Scientist: One glutamate on this target meets a lysine, a tyrosine and a phenylalanine from our 76-residue minibinder. The target is a DUF86 domain-containing protein from Criibacterium bergeronii.

Target: MLNSDKIALKQILSEIEMGYEIVDEVDIYDFLDDEILKRALAMTFINMAEFVISLSKEIRENTTHIPWLCIVDIRDTIIHNYQTFKMQVLYNIVKVEFTALKFELEKILEMDS

Starting binder: SEEEFEEIAEKKREALREIFEDMGLDEEDIEEFIEEYMEIFYEVVEKYGSPPKFVTPEIMEEFDEIFDEAMEVAQQ

Computed backbone of the complex, before any changes:
């Protein structure tokens, strides 16, 4: 694994932690009513996708169980369709998917420690 | 790996329960929506292999529709 891949993976993990912090003790209705939290979470996903894009092809091809393409597709949708994007999608991904994603990323970093 | 999969599945069930409880759904509706989500999750796993499981926009829409339906029921 390249040093740049290790840095990018840690940056993705940092965005995951930001996602947790944004929705911490916030239910779906409070989130959807909060324009600041929605913008913060949207930017979190955009940043995460930028770090995913910076990963080497080798890392992405050796970790096909991780939804790299879905993460990038979410970024593209946010950028091009922000005013119509369903922000609950991001909230639900943080709540339901981030724990598994974090676990898989930490496994990659541990194998190359 | 089977232990890791079972742990991921259990964590998803716990997260889904929290979301649906926050919506104000009763226990019967919560269990029904969790099972709908998990059926799609297991079908994706069976078709595409181990996690992650929603590799296409169409599959992501199926999950999102469950949350939309749950929010509609909660507002009744």

Colleague: That glutamate is E97. The structures, and every verdict on binding, come from computation rather than measurement. Mutations are always in the binder, and the residues they touch are the target's.

Scientist: What about E to Q at position 4 with A to L at 15, in the first helix?

Colleague: E4 lies against F103 and pairs with K107; A15 touches V96. Computed binding falls sharply. L15 still meets V96, but neutral Q4 only grazes its partners, and binder E18 loses its salt bridge to K95. Lost charge pairing may contribute.

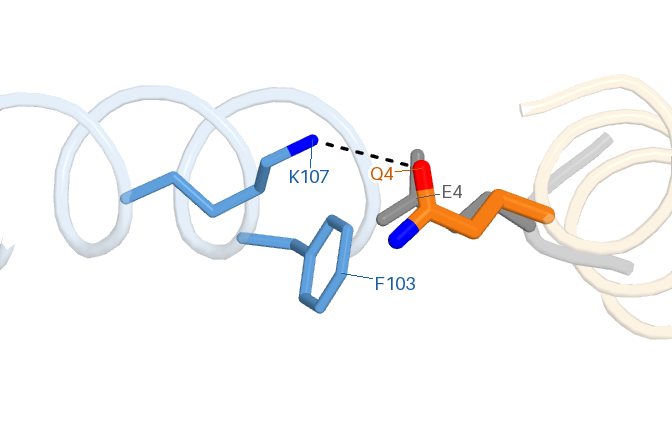
E to Q at position 4 near F103 and K107, with the old side chain gray, the new orange and target residues blue. Dashes in these pictures mark polar contacts in a single prediction; the text goes by what most predictions agree on, which may be fewer bonds.

Scientist: L to V at position 16 and D to L at 68?

Colleague: L16 rests on V96; D68, in the third helix, pairs with K86 and hydrogen-bonds to Q88. This variant badly underperforms in silico. V16 keeps V96, while L68 touches both old partners without those polar bonds, a plausible cost.

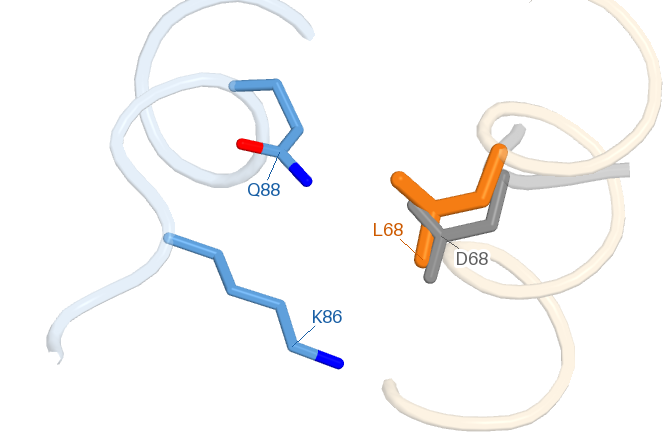
D to L at position 68, with K86 and Q88.

Scientist: L to F at position 16 and M to F at 71?

Colleague: They start against V96 and Y29, respectively. Computed binding goes down. F16 retains V96 and F71 adds I28, L32 and Q88, but binder E4 and I8 lose their contacts. Perhaps the bulkier rings shift the first helix.

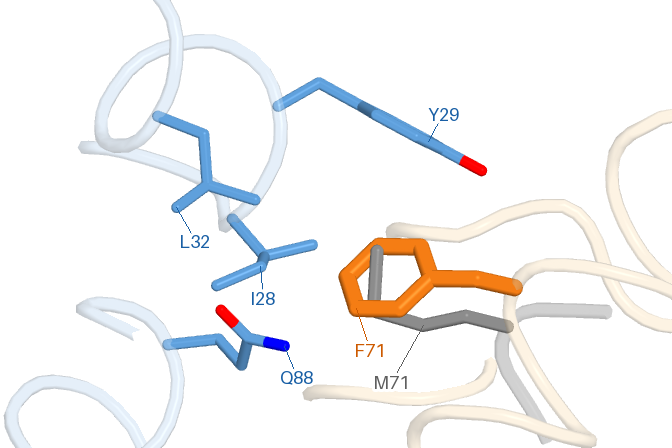
M to F at position 71, with I28, Y29, L32 and Q88.

Scientist: I to F at position 19 and D to S at 68?

Colleague: I19 leans on K95, and D68 holds K86 and Q88. Computed binding drops steeply. No reliable bound arrangement emerges, so crowding at 19 and lost charge at 68 are only guesses.

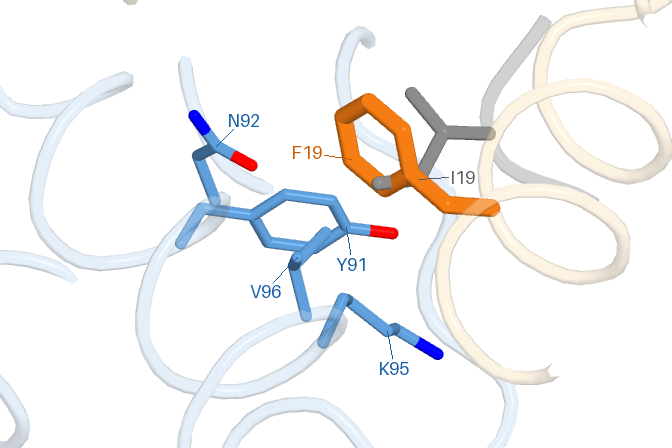
I to F at position 19, with Y91, N92, K95 and V96.

Scientist: P to I at position 52, P to N at 57 and F to L at 63?

Colleague: Loop residue P52 touches H65; the others, in the third helix, make no lasting contact. The variant outperforms in silico and becomes the parent. I52 nestles among I66, P67, A100, L101 and E104, while N57 and L63 merely brush the target. Filling that largely hydrophobic patch probably helps, though no mutation is isolated.

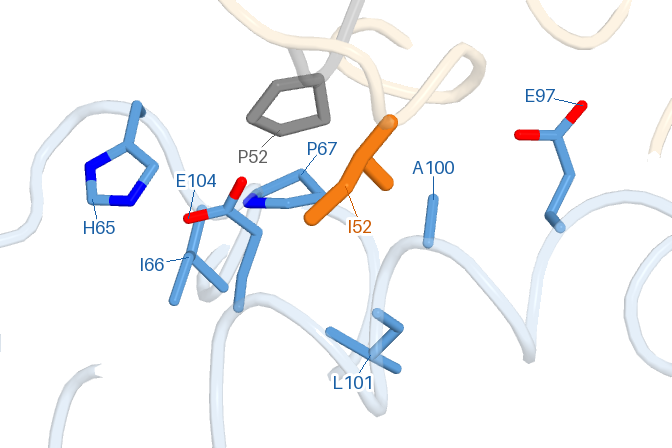
P to I at position 52, with H65, I66, P67, A100, L101 and E104.

Scientist: E to V at position 4 and D to Y at 22?

Colleague: In this parent, E4 touches F103 and D22 touches D27. Computed binding goes far down. Both contacts survive, though binder F54 leaves C70. The contacts hardly explain so large a loss.

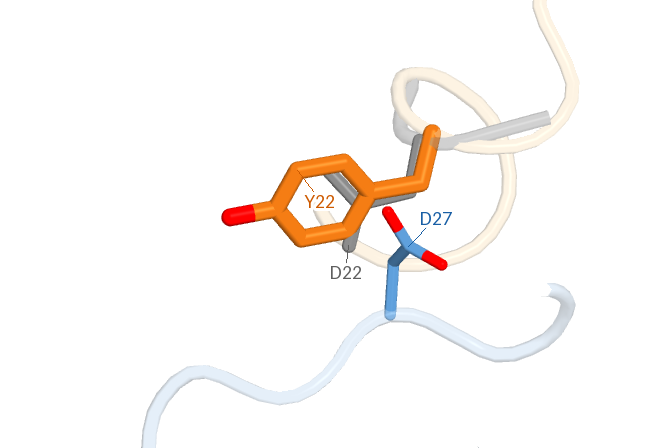
D to Y at position 22, with D27.

Scientist: Y to S at position 37, T to L at 56 and D to Q at 68?

Colleague: Y37, in the second helix, covers V96 and hydrogen-bonds to E97. T56 has no regular partner, and D68 pairs with K86. In silico, the variant underperforms heavily. S37 loses contact, L56 skims C70, and Q68 only grazes Q88. Losing both ring and salt bridge likely hurts.

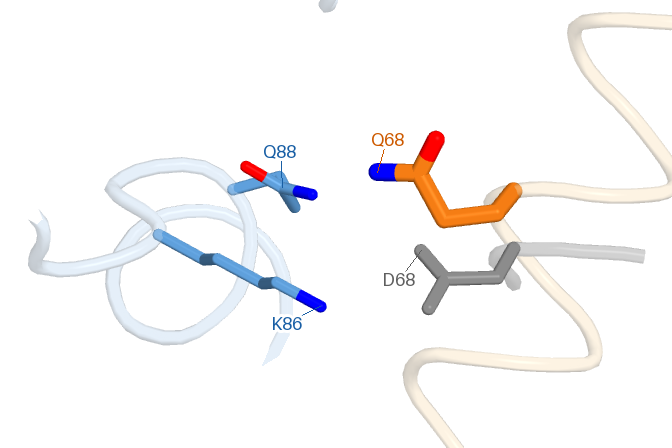
D to Q at position 68, with K86 and Q88.

Scientist: I to P at position 52, K to V at 53 and F to L at 67?

Colleague: I52 fills its patch, K53's backbone bonds to E97, and F67 meets N92. Computed binding is about unchanged, so the parent stays. P52 barely reaches H65, but V53 takes over I66, A100 and E104 and bonds backbone to backbone with L101. L67 adds Q88 and V89. Valine apparently substitutes for the missing isoleucine.

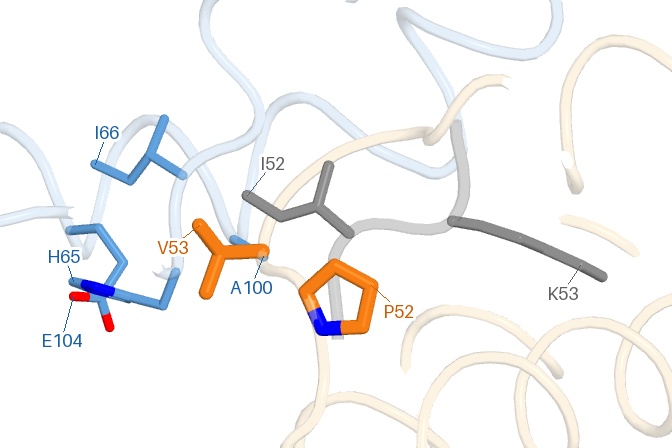
K to V at position 53 and I to P at 52, with H65, I66, A100 and E104, the old binder overlaid on the new pose.

Scientist: F to Y at position 54 and M to P at 71?

Colleague: F54 sits among P67, C70, I93 and E97; M71 touches Y29. Computed binding plunges. The model finds no dependable placement. Proline might disrupt the third helix, or the added hydroxyl might fit poorly.

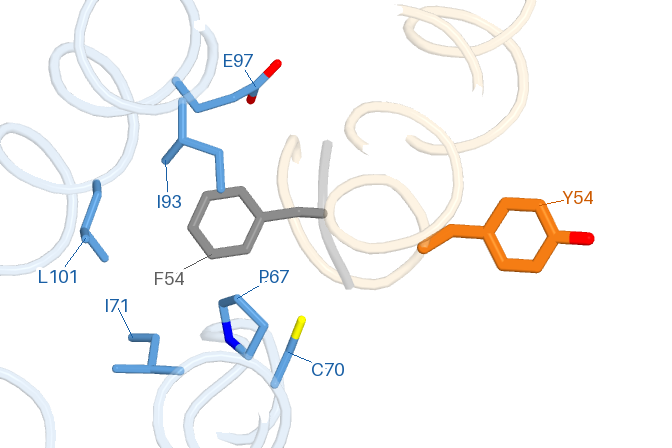
F to Y at position 54, overlaid on the parent's pose, with P67, C70, I93 and E97.

Scientist: L to Q at position 16, I to V at 19 and F to Q at 54?

Colleague: L16 contacts V96, I19 contacts K95, and F54 occupies that same niche. This variant underperforms by a wide margin in silico. Its docking is uncertain, but two polar replacements plausibly weaken hydrophobic packing.

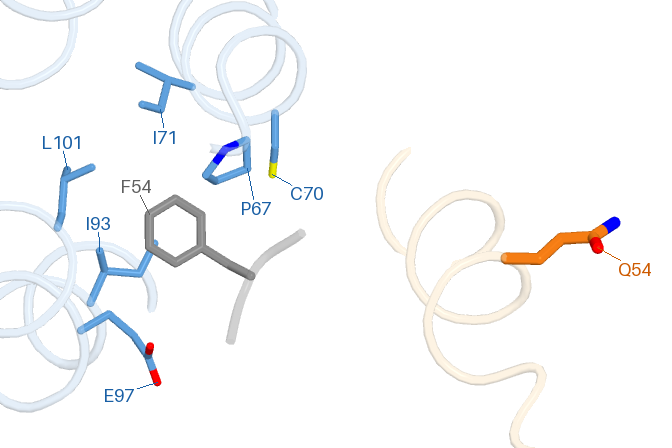
F to Q at position 54, overlaid on the parent's pose, with P67, C70, I93 and E97.

Scientist: I to A at position 8 and F to Y at 67?

Colleague: Here I8 touches F103, and F67 touches N92. Computed binding declines. Y67 keeps N92, whereas A8 seems too short to reach the target, which may explain the decline.

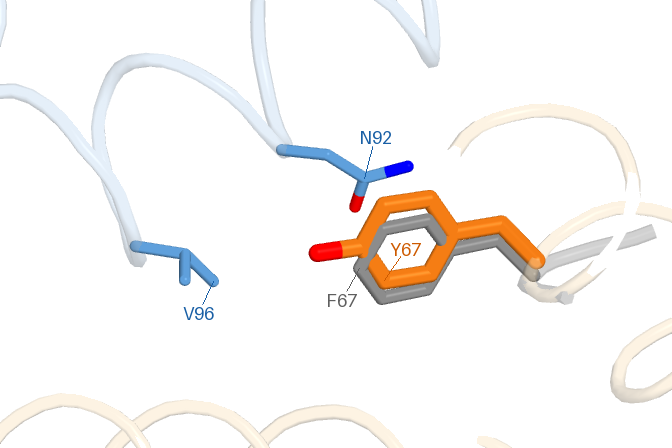
F to Y at position 67, with N92 and V96.

Scientist: P to Q at position 51 and M to L at 60?

Colleague: P51 rests against E104, and M60 against C70 and I93. Computed binding goes up, making this the parent. Q51 hydrogen-bonds to E104, which proline cannot do, and L60 fits against I74, V89 and I93. Either match could account for the gain.

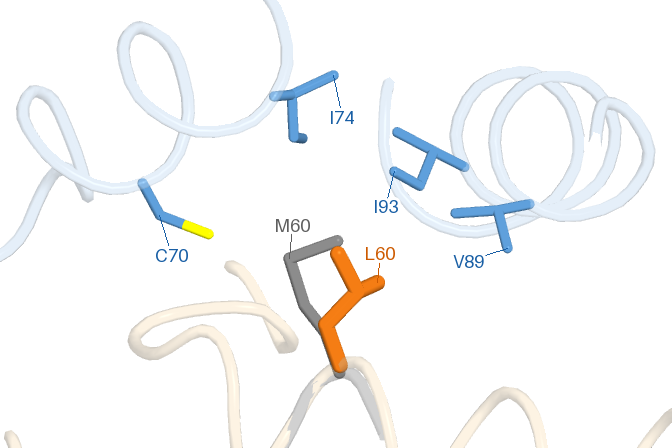
M to L at position 60, with C70, I74, V89 and I93.

Scientist: I to L at position 19 and Y to R at 37?

Colleague: I19 adjoins K95, while Y37 engages V96 and E97. The variant underperforms severely in silico. No trustworthy complex results. Arginine could pair with E97 in principle, but may replace the ring's packing poorly.

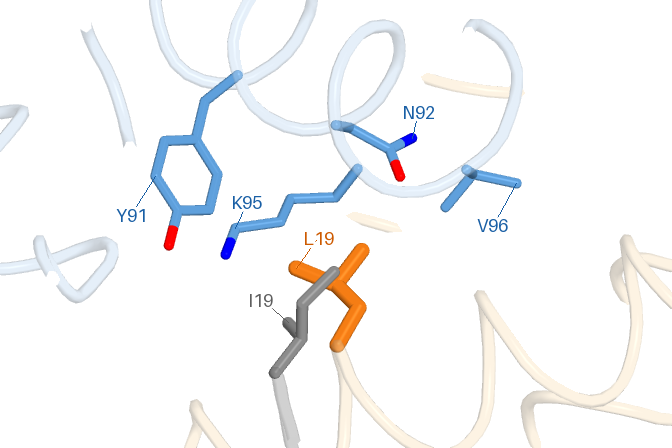
I to L at position 19, with Y91, N92, K95 and V96.

Scientist: F to V at position 5 and K to G at 53?

Colleague: F5 has no consistent target contact; K53 lies against E97 and bonds to it through its backbone. Computed binding rises greatly, and both mutations join the parent. V5 stays off the target, G53 keeps the backbone bond, and binder E4 regains K107. Glycine may let the loop settle, but the contacts leave the size of the gain unexplained.

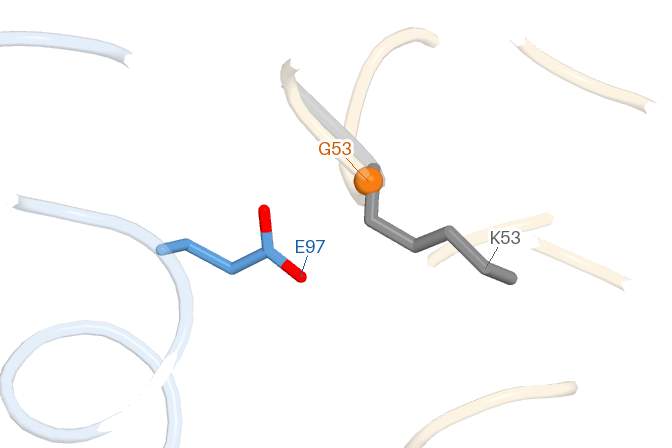
K to G at position 53, with E97.

Scientist: K to T at position 12 and E to Y at 18?

Colleague: K12 touches V96 and pairs with E97; E18 pairs with K95. Computed binding goes down. T12 scarcely reaches V96 and Y18 loses contact, so two missing salt bridges are the likely cause.

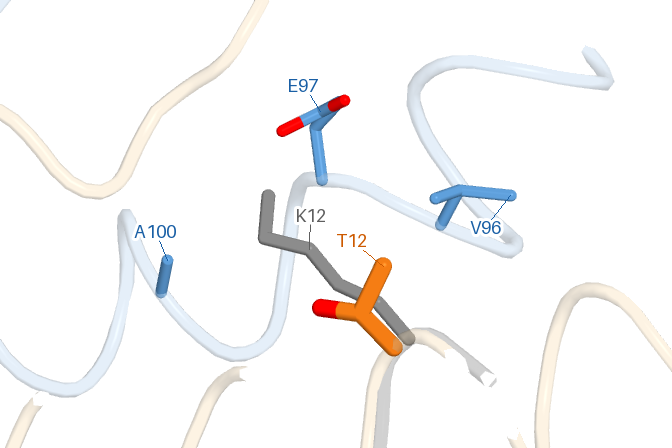
K to T at position 12, with V96, E97 and A100.

Scientist: K to R at position 12 and F to I at 54?

Colleague: K12 has those same partners, and F54 now spans P67, C70, I71, I93 and E97. The variant underperforms in silico. R12 keeps both partners and adds a bond to V96's backbone, but I54 retains only I93 and E97. The ring's lost reach seems the likelier cause.

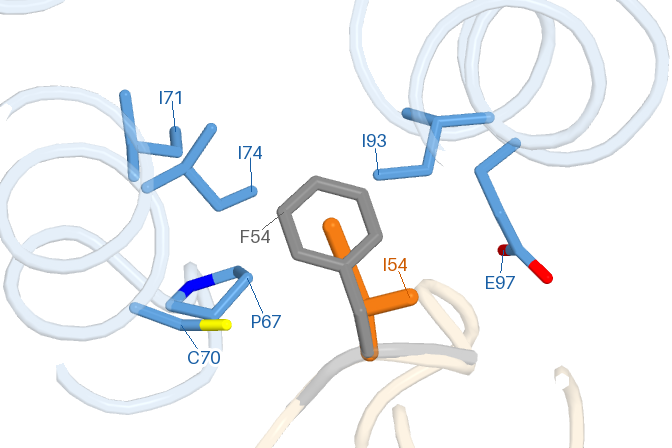
F to I at position 54, with P67, C70, I71, I93 and E97.

Scientist: G to V at position 53, V to F at 55 and M to R at 71?

Colleague: G53 bonds to E97, V55 brushes P67 and C70, and M71 meets Y29. Computed binding suffers a large drop. V53 reaches P67, A100, L101 and E104; F55 lies on P67, C70 and E97; R71 bonds to Q88. Binder S50 and Q51 lose their hydrogen bonds, suggesting a displaced loop. The earlier valine at 53 came with proline at 52, so context may matter.

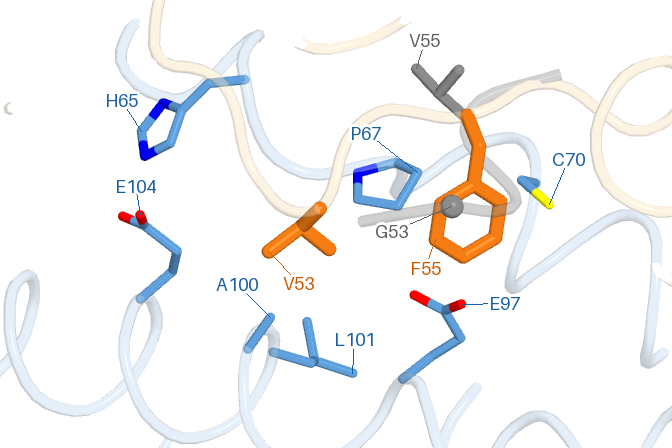
G to V at position 53 and V to F at 55, with P67, C70, E97 and L101, the old binder overlaid on the new pose.

Scientist: I to W at position 52, L to W at 60 and Q to I at 75?

Colleague: I52 occupies its patch, L60 touches V89 and I93, and Q75 has no partner. In silico, this falls far below the parent. W60 keeps its contacts and I75 gains none. W52 trades I66 and E104 for I71, while binder F54 loses P67 and I71, which suggests crowding.

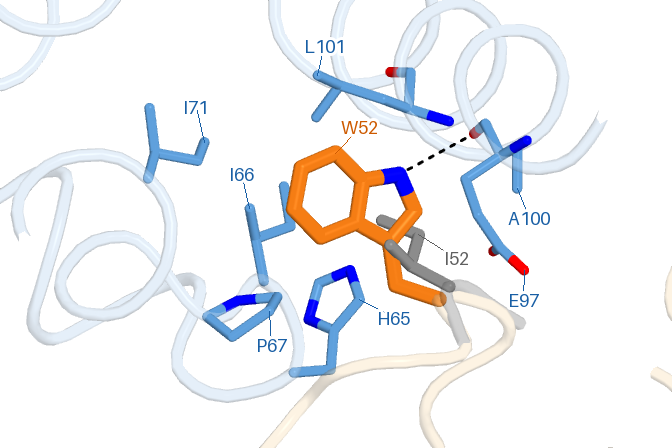
I to W at position 52, with I66, P67, I71, A100 and L101.

Scientist: Which design comes out best?

Colleague: The one carrying V5, Q51, I52, G53, N57 and L63, plus L60. It far outperforms the start in silico, with a confidently modelled interface: SEEEVEEIAEKKREALREIFEDMGLDEEDIEEFIEEYMEIFYEVVEKYGSQIGFVTNEILEELDEIFDEAMEVAQQ

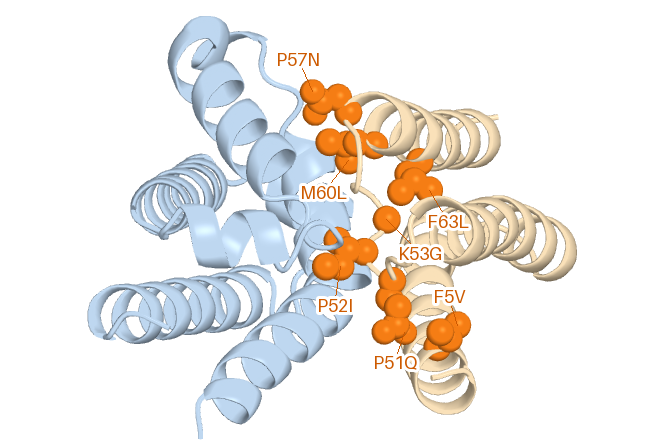
The final complex, target pale blue and binder pale orange, with side chains that differ from the start as orange spheres.

Scientist: So what does this target want?

Colleague: The mutations came in groups, so single positions remain inferences. The predictions favor a binder loop with isoleucine at 52 against I66, A100 and L101, glycine at 53, and phenylalanine at 54 across P67, C70 and I93. Nearby, they favor glutamine at 51 for E104 and leucine at 60 for V89 and I93.

On the binder's helices, they favor hydrophobic I8, L16, I19 and M71, with Y37 engaging V96 and E97. Binder charges should stay matched: E4 to K107, K12 to E97, E18 to K95, and D64 and D68 to K86. They disfavor removing those charges, shrinking the rings at 37 and 54, or crowding the loop with larger side chains.